# Side-chain swaps in an antibody Fv against an antibiotic biosynthesis monooxygenase

The target was an antibiotic biosynthesis monooxygenase from an Alphaproteobacteria bacterium.

Target sequence: MGGEPMLIVTGEIEIDPAAAEALRAAALPMMEATAREPGCRFYRFYQDVGRPGVFRVYEEWESQADLDAHMTTPHMAEWRRALGEIGVRRRQVRILSGATVREL

Starting Fv, numbered sequentially along each chain: VH: EVQLVESGGGLVQPGGSLRLSCAASGFTFSEYLFHWVRQAPGKGLEWVAYINLEFDSTSYADSVKGRFTISADTSKNTAYLQMNSLRAEDTAVYYCARGLRYRKFVFGYWGQGTLVTVSS VL: DIQMTQSPSSLSASVGDRVTITCRASQSISNALAWYQQKPGKAPKLLIYSASKLQSGVPSRFSGSRSGTDFTLTISSLQPEDFATYYCQQIYYSSPTLTFGQGTKVEIK

A model of the two together, with the target as the first chain:
């Protein structure tokens, strides 16, 4: 478990700070539904402490196949729709592969 | 070590109420989902409810909606199942279960169970 | 709700036999399926999660597989301690409930 490769997905989404509560309301059910997916190890949004309209997602997936399946889920589709209504100013999300895990 | 200890089972009349407790130890309580699963005598397993402490959400089986309430007290590391309007078909051993660290809906840890008997 | 139809309801086998137990989901659930073992008077014990991943401490004679909506638990060489009832459970993300199959009792001769 601990030393096996996994995928890390992380990046930023920037919105109007006034819409932060709308994003939070959409993100909570997204996080819970994603946590139920078989290959999801971790999935959470964090708000930037110095930029209240900027949120970082951090995700850990066991395989590319699990991440591919995630992209086609109904809750991912609903998340995309919610972001469209909120209005995304900037989005940069990356997949990091080849990582191994060790504890400090 | 992870421990889950149920208590509060007993004999109760139809229409009565009972509160079950699941005392947890050996892990960070607020990071997990807690489930109640019941098993009527001689029957299979039936999931009853969960509470997700990370996202502050609950879910219930249709058979218990409106009658049972799952809750938790993080200061006591204890989950609860309040059972109201009890019926004979609620008679079962009730298990508390916790998810795995990375698969929180998979029931990796179980308590010993507590028997609830609903009978006149 | 997603129904899990488990078969057979019971079976008898000899020590050393290969035993298979199946669950069929009423709709696609991806790999969102777990298998549990329960001995009389005891709480269930997790064997398999994500359809095919073996839980730590579970003997390698246990394995799980998926074909579409059909899921199989296999015991490659039945041992005396494997006398128990086995349950599948779906945990699919779009289901409001976490449905168990009705169980399979394995009896050893």
């Amino acid at each position: 478990m601990g030393g096996e490769p996994m995928l890390i997905v992380t990046g930023e989404i920037e919105i109007d700070p006034a819409a932060a509560e709308a994003l939070r309301a959409a993100a909570l059910p997204m996080m819970e539904a994603t946590a139920r997916e078989p290959g999801c190890r971790f999935y959470r949004f964090y708000q930037d402490v110095g930029r209240p309209g900027v949120f970082r997602v951090y995700e850990e997936w066991e395989s590319q196949a699990d991440l591919d399946a995630h992209m086609t889920t109904p809750h991912m589709a609903e998340w995309r729709r919610a972001l469209g209504e909120i209005g995304v100013r900037r989005r940069q999300v990356r997949i990091l592969s080849g990582a191994t895990v060790r504890e400090l | 070590e992870v421990q889950l200890v149920e208590s509060g089972g007993g004999l109760v009349q139809p229409g009565g109420s009972l509160r079950l407790s699941c005392a947890a130890s050996g892990f960070t309580f607020s990071e997990y989902l807690f489930h109640w699963v019941r098993q009527a005598p001689g029957k299979g397993l039936e999931w009853v409810a969960y509470i997700n402490l990370e996202f502050d959400s609950t879910s219930y089986a249709d058979s218990v909606k409106g009658r049972f309430t799952i809750s938790a007290d993080t200061s006591k590391n204890t989950a609860y199942l309040q059972m109201n309007s009890l019926r004979a078909e609620d008679t079962a051993v009730y298990y508390c279960a916790r998810g795995l660290r990375y698969r929180k809906f998979v029931f990796g840890y179980w308590g010993q169970g507590t028997l609830v008997t609903v009978s006149s | 709700d997603i129904q899990m139809t488990q078969s057979p309801s019971s079976l008898s086998a000899s020590v050393g036999d290969r035993v298979t137990i199946t669950c069929r989901a009423s709709q696609s659930i991806s790999n969102a399926l777990a298998w549990y073992q329960q001995k009389p008077g005891k709480a269930p014990k997790l064997l398999i999660y994500s359809a095919s991943k073996l839980q730590s401490g579970v003997p390698s004679r246990f394995s799980g597989s998926r074909s579409g909506t059909d899921f199989t638990l296999t015991i490659s060489s039945l041992q005396p301690e494997d006398f128990a009832t086995y349950y599948c459970q779906q945990i699919y993300y779009s289901s409001p409930t976490l449905t168990f199959g009705q169980g399979t009792k394995v009896e050893i001769k």

All structures, and all verdicts on whether binding rose, fell or held, were computed rather than measured.

1. The first mutant carried VH F55Q, in CDR-H2. Its predicted affinity was lower than that of the reference, meaning the best design so far, here the starting Fv. F55 had rested against target M31 and E32, on a helix, and R44, on a strand. With glutamine, the complex could not be modelled reliably. A flexible amide was probably a poor substitute for a ring that could cover methionine and the aliphatic stems of charged residues.

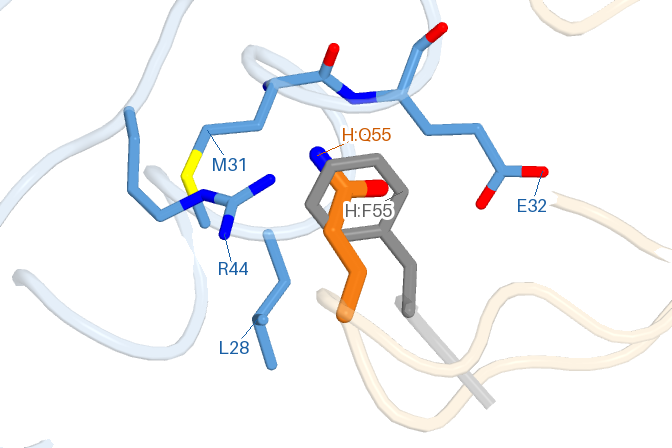
VH F55Q is shown near target L28, M31, E32 and R44, with the old side chain gray, the new one orange and target residues blue. Each close-up shows one of several predicted models, with close polar atoms joined by dashes; the text follows the consensus of the predictions, so the two can differ.

2. With VL Y93E, in CDR-L3, predicted affinity fell sharply. The tyrosine had lain against target R36, E37, T73, P74 and H75, spanning two stretches of the chain. The mutant gave no dependable bound structure. Glutamate might seem a good partner for target R36, but it removed a broad aromatic surface and may have brought negative charge too near target E37.

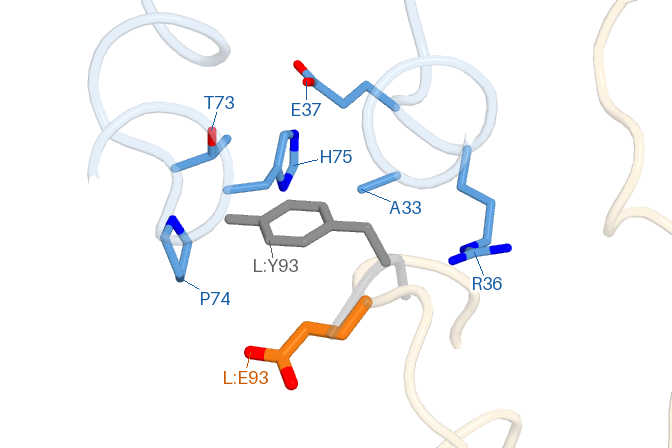
VL Y93E is shown with target R36, E37, T73, P74 and H75.

3. The next mutant combined VH Y102D and F105W, in CDR-H3, with VL S50N, in CDR-L2. Against the reference, it had the advantage in predicted binding. VH D102 met target R41 as tyrosine had, now with a complementary charge. VH W105 kept the contact with target R36, offering a larger ring to the arginine. VL N50 retained the hydrogen bond to the backbone of target P38 and also nestled against that proline.

Elsewhere, VH N52 gained a hydrogen bond to target E32, while VH R103 left target P38 and VL K53 lost its salt bridge to target E62. No swap could be credited alone, and all three entered the new reference.

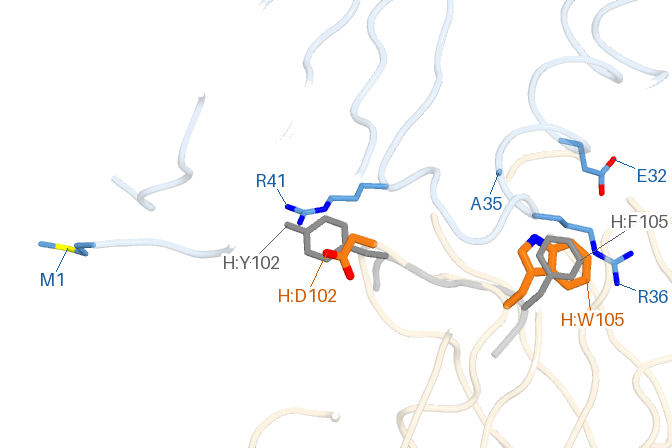
VH Y102D and F105W are shown with target E32, A35, R36 and R41.

4. Under VH W105L, predicted binding was severely impaired. Tryptophan had lain against target R36, whereas the leucine mutant could not be placed on the target with confidence. Hydrophobicity alone was evidently insufficient. Both phenylalanine and tryptophan had served here, suggesting that the arginine favored a flat aromatic face, which can provide a cation–π interaction.

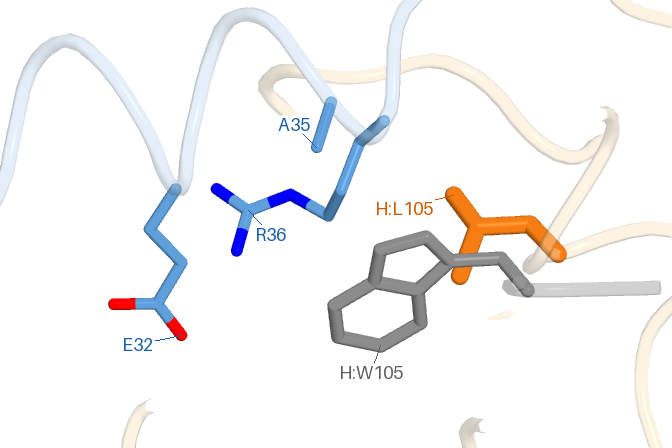
VH W105L is shown with target E32, A35 and R36.

5. The mutant bearing VL S30T and A32S, in CDR-L1, and VL I91L, in CDR-L3, was predicted to bind more tightly than the reference. Before and after, VL positions 30 and 32 only grazed target P38, and VL position 91 only grazed target R36. The contact gained was between VL Y93 and target E37. These conservative swaps may have adjusted how the loops sat, but their own contacts did not explain the gain. All three were carried forward.

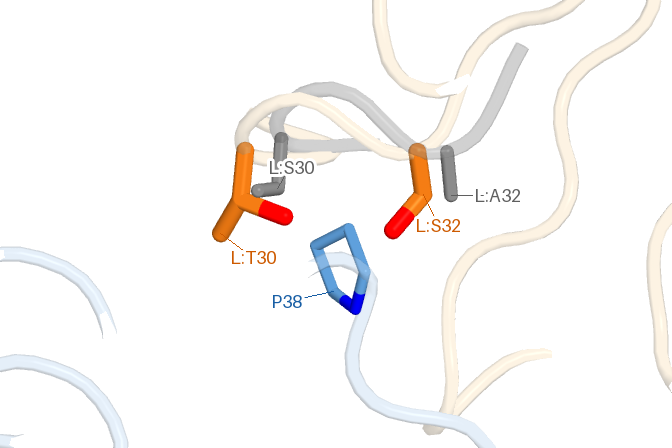
VL A32S and S30T are shown beside target P38.

6. The Fv with VL Y93N was a weaker predicted binder than the reference. Y93 had made a backbone hydrogen bond to target R36 and covered target R36, E37, T73 and H75. Asparagine kept only a contact with R36 and lost the hydrogen bond. Because this replacement was neutral, the result suggested that losing the ring was costly even without added charge.

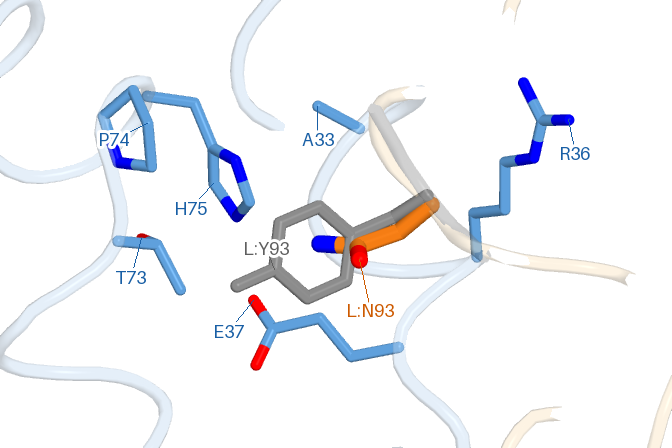
VL Y93N is shown with target R36, E37, T73 and H75.

7. VH Y50Q and F55Y, both in CDR-H2, were combined with VL Y93W. The mutant's computed affinity was below that of the reference. VH Y50 had by now only brushed target R36, and glutamine made no lasting contact. VH Y55 preserved the phenylalanine's contacts with target L28, M31 and E32. VL W93 kept the backbone hydrogen bond and most of the tyrosine's partners, but touched target P74 in place of T73. The contacts changed too little to single out a cause, though keeping rings at both aromatic sites had not guaranteed success.

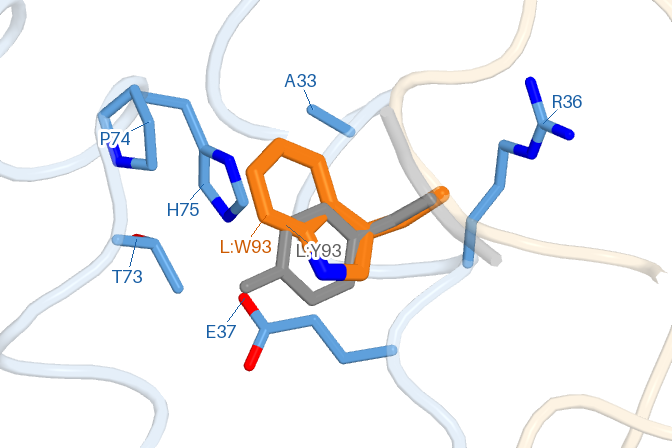
VL Y93W is shown with target R36, E37, T73, P74 and H75.

8. With VL L98E, in CDR-L3, predicted affinity dropped. Leucine had made only glancing contact with target R36. Glutamate formed no salt bridge with that arginine, nor any persistent target contact, and VL Y93 lost its backbone hydrogen bond to it. The leucine may therefore have mattered indirectly, by supporting the loop's shape.

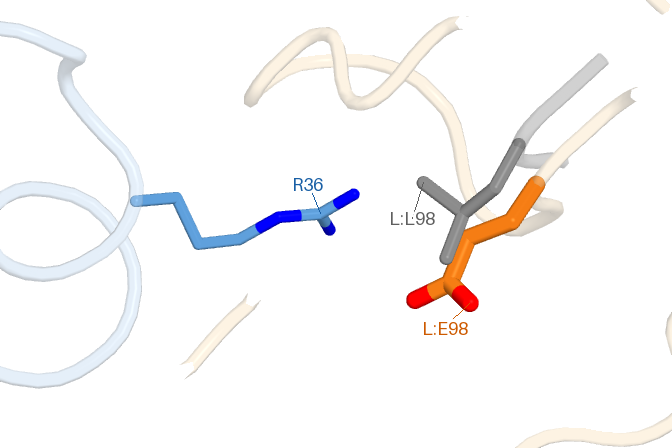
VL L98E is shown near target R36.

9. The next mutant joined VH F55E, S57G and W105A. In predicted binding, the reference held a large advantage. The swaps removed the F55 ring from target L28, M31 and E32, the CDR-H2 hydroxyl of S57 that had hydrogen-bonded to target E32, and the W105 ring from target R36. No trustworthy complex emerged. The damage could not be apportioned, but it agreed with the single swaps at VH positions 55 and 105.

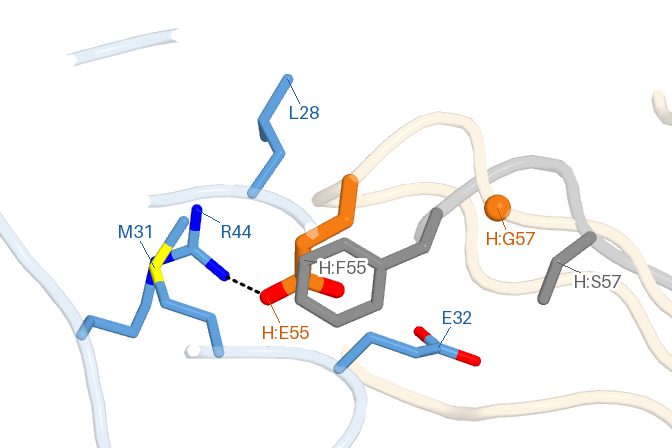
VH F55E and S57G are shown with target L28, M31, E32 and R44.

10. Under VH R103S, in CDR-H3, predicted binding improved. The arginine had formed a salt bridge with target E62, but had also stood close to the like charge of target R41. Serine made no sustained target contact. VH D102 gained contact with target R41 and VL K53 with target E62, while VL N50 lost its hydrogen bond to the target P38 backbone. Relief of repulsion and crowding probably outweighed the lost bonds, illustrating that a salt bridge must be judged together with neighboring charges. This mutant became the reference.

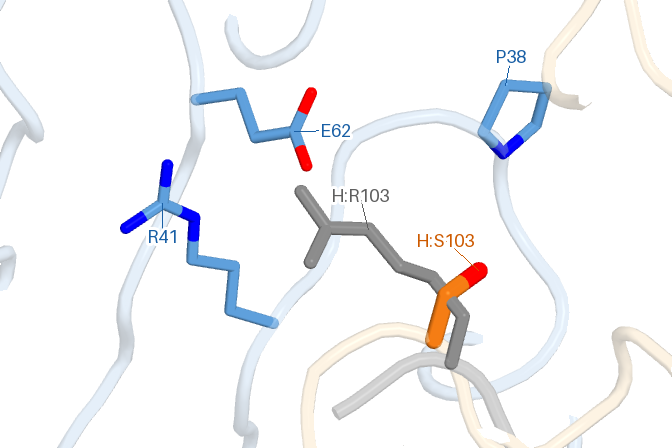
VH R103S is shown with target P38, R41 and E62.

11. The mutant with VH N52Y, VL K53M and VL L91D was predicted to bind far less tightly than the reference. VH N52, in CDR-H2, had hydrogen-bonded to target E32. VL K53, in CDR-L2, had formed a salt bridge with target E62 despite lying near target R41, and VL L91 had skimmed target R36. The mutant's placement was too uncertain to assign new contacts. Bulk at the first site, lost charge at the second or added charge at the third could each have contributed.

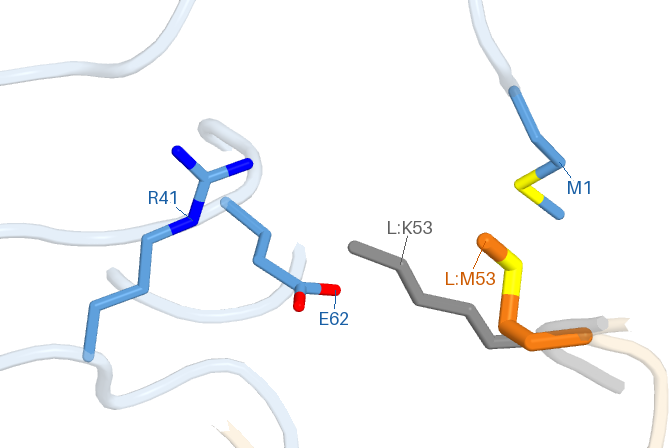
VL K53M is shown with target R41 and E62.

12. The Fv with VH D102Y, VL N50S and VL L91F was a much weaker predicted binder than the reference. The first two swaps restored starting residues. VH Y102 still touched target R41 but lacked the opposite charge, and VL S50 retained only a faint contact with target P38. VL F91, like leucine, scarcely reached target R36. New contacts, from VH W105 to target A35 and a salt bridge from VL K53 to target D66, did not compensate. The result was consistent with a benefit from VH D102 and VL N50, although the added bulk of VL F91 could also have been responsible.

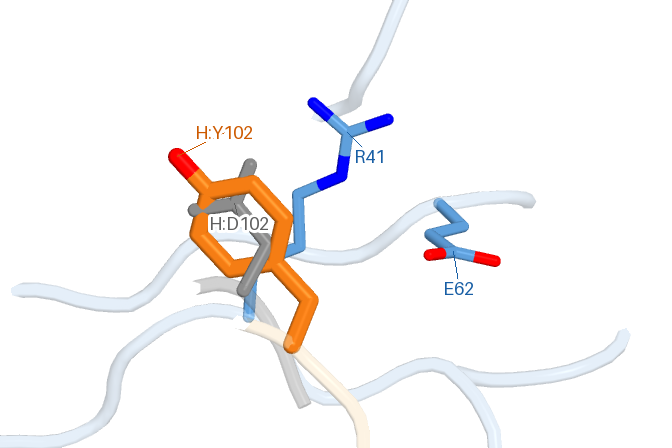
VH D102Y is shown with target R41 and E62.

13. For VH L100K, in CDR-H3, computed affinity was about the same as that of the reference. Neither side chain engaged the target consistently, which probably explained why the new charge was tolerated. VL K53 lost some close contact with target E62, at no evident cost. The reference kept its leucine.

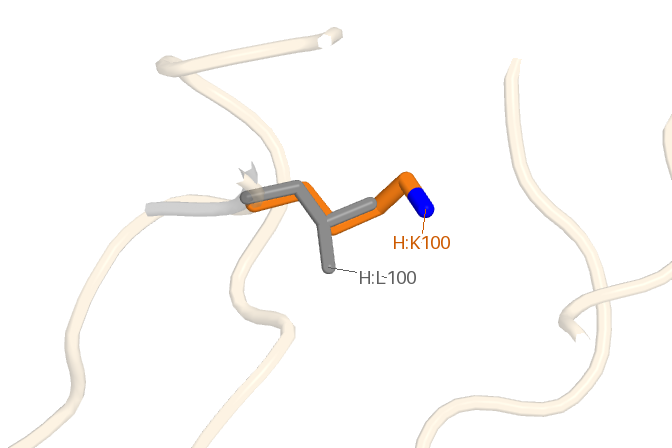
VH L100K is shown with no target residue close enough to be drawn.

14. With VH F55R, predicted affinity fell steeply. Arginine formed a salt bridge with target E32, hydrogen-bonded to the backbone of target L28, and lay along target L28, P29 and E32. However, it lost the phenylalanine's contact with target M31. The new polar bonds apparently could not replace a nonpolar ring over this part of the helix, in keeping with the result for glutamine.

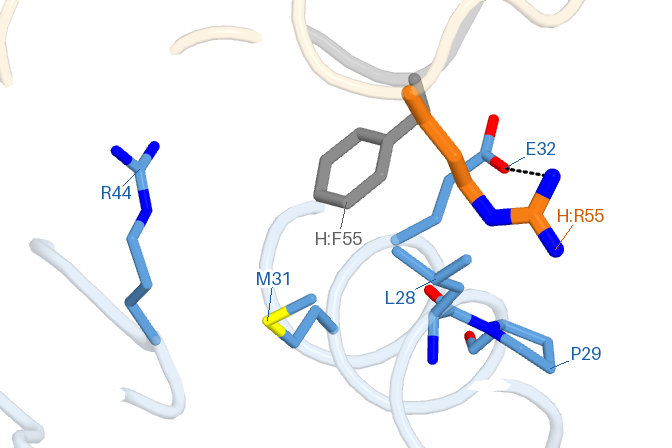
VH F55R is shown with target L28, P29, M31 and E32.

15. VH W105Q was combined with VL L91S and Y93Q. Predicted binding favored the reference by a wide margin. VH Q105 still touched target R36, and VL S91 remained at its fringe. VL Q93 kept the backbone hydrogen bond and the contacts with target R36 and E37, but lost target T73, P74 and H75.

The Fv also shifted. VH L33 reached target R36, and VH D102 made a backbone hydrogen bond with target G39 while approaching the like charge of target E62. VH N52, VH F55 and VL N31 lost their links to target E32, L28 and P38, respectively. Removing both rings around target R36 plausibly loosened the interface, though no swap was isolated.

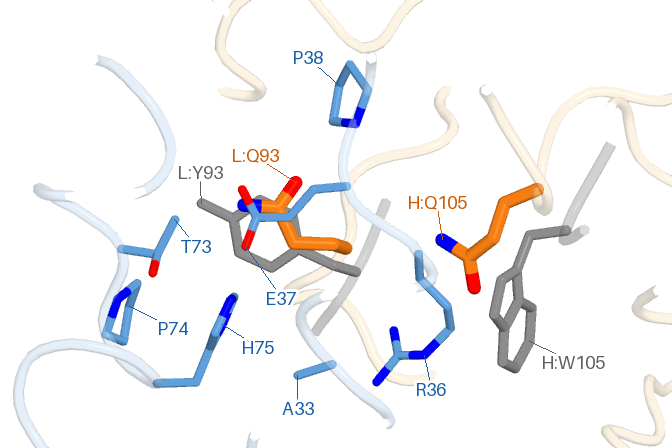
VL Y93Q and VH W105Q are shown with target R36, E37, T73, P74 and H75.

16. Under VH F55Y, S57L and W105L, predicted binding was greatly impaired. VH Y55 kept target M31 and E32 and hydrogen-bonded to the backbone of target Y43, but lost target L28. VH L57 touched target E32 without serine's hydrogen bond, and VH L105 still met target R36.

The Fv again moved, bringing VH R101 against target R41 and drawing VH D102 from that arginine toward target G39 and E62. VH N52 lost its bond to target E32, and VL N31 left target P38. W105L had been very costly alone, so the other swaps could not be judged separately.

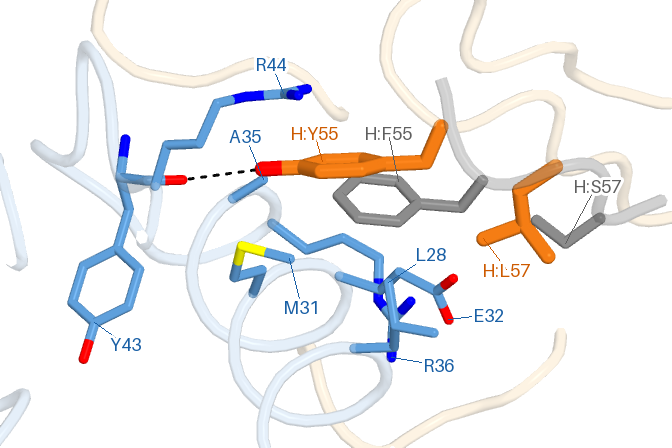
VH F55Y and S57L are shown with target L28, M31, E32 and Y43.

The best design overall was mutant 10, carrying VH Y102D, R103S and F105W and VL S30T, A32S, S50N and I91L. Its interface was modelled with confidence, and it was predicted to bind far better than the starting Fv.

Final sequence: VH: EVQLVESGGGLVQPGGSLRLSCAASGFTFSEYLFHWVRQAPGKGLEWVAYINLEFDSTSYADSVKGRFTISADTSKNTAYLQMNSLRAEDTAVYYCARGLRDSKWVFGYWGQGTLVTVSS VL: DIQMTQSPSSLSASVGDRVTITCRASQSITNSLAWYQQKPGKAPKLLIYNASKLQSGVPSRFSGSRSGTDFTLTISSLQPEDFATYYCQQLYYSSPTLTFGQGTKVEIK

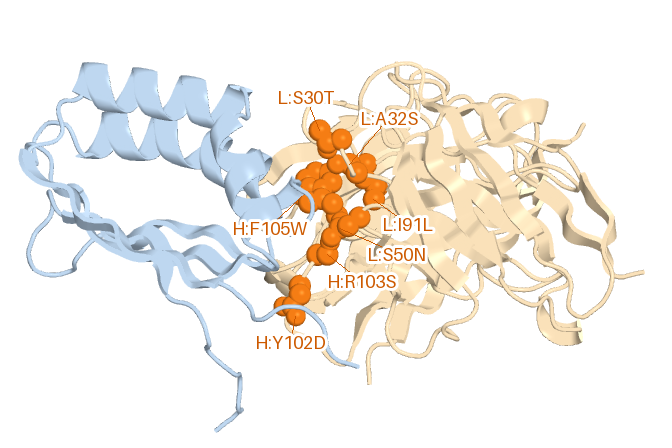
The whole final complex is shown with the target pale blue, the binder pale orange and side chains that differ from the start as orange spheres.

For this target, the predictions favored an interface carried by three aromatic side chains: phenylalanine at VH 55 over target L28, M31 and E32, tryptophan at VH 105 against target R36, and tyrosine at VL 93 reaching from target R36 and E37 to T73, P74 and H75. The backbone of VL Y92, Y93 and S95 also hydrogen-bonded to target R36, with leucines at VL 91 and 98 nearby.

Around these rings, the favored design used small polar residues, VH N52 and S57, to bond with target E32, and asparagines at VL 31 and 50 against target P38. It matched charges by placing VH E54 at target R44, VH D102 at target R41 and VL K53 at target E62, although these pairings were not tested singly. At VH 103, it preferred a small neutral residue to an arginine beside target R41.

The predictions argued against replacing the rings with polar, charged or aliphatic side chains, against an acid at VL 98, and against adding a salt bridge at the expense of a well-fitted nonpolar contact.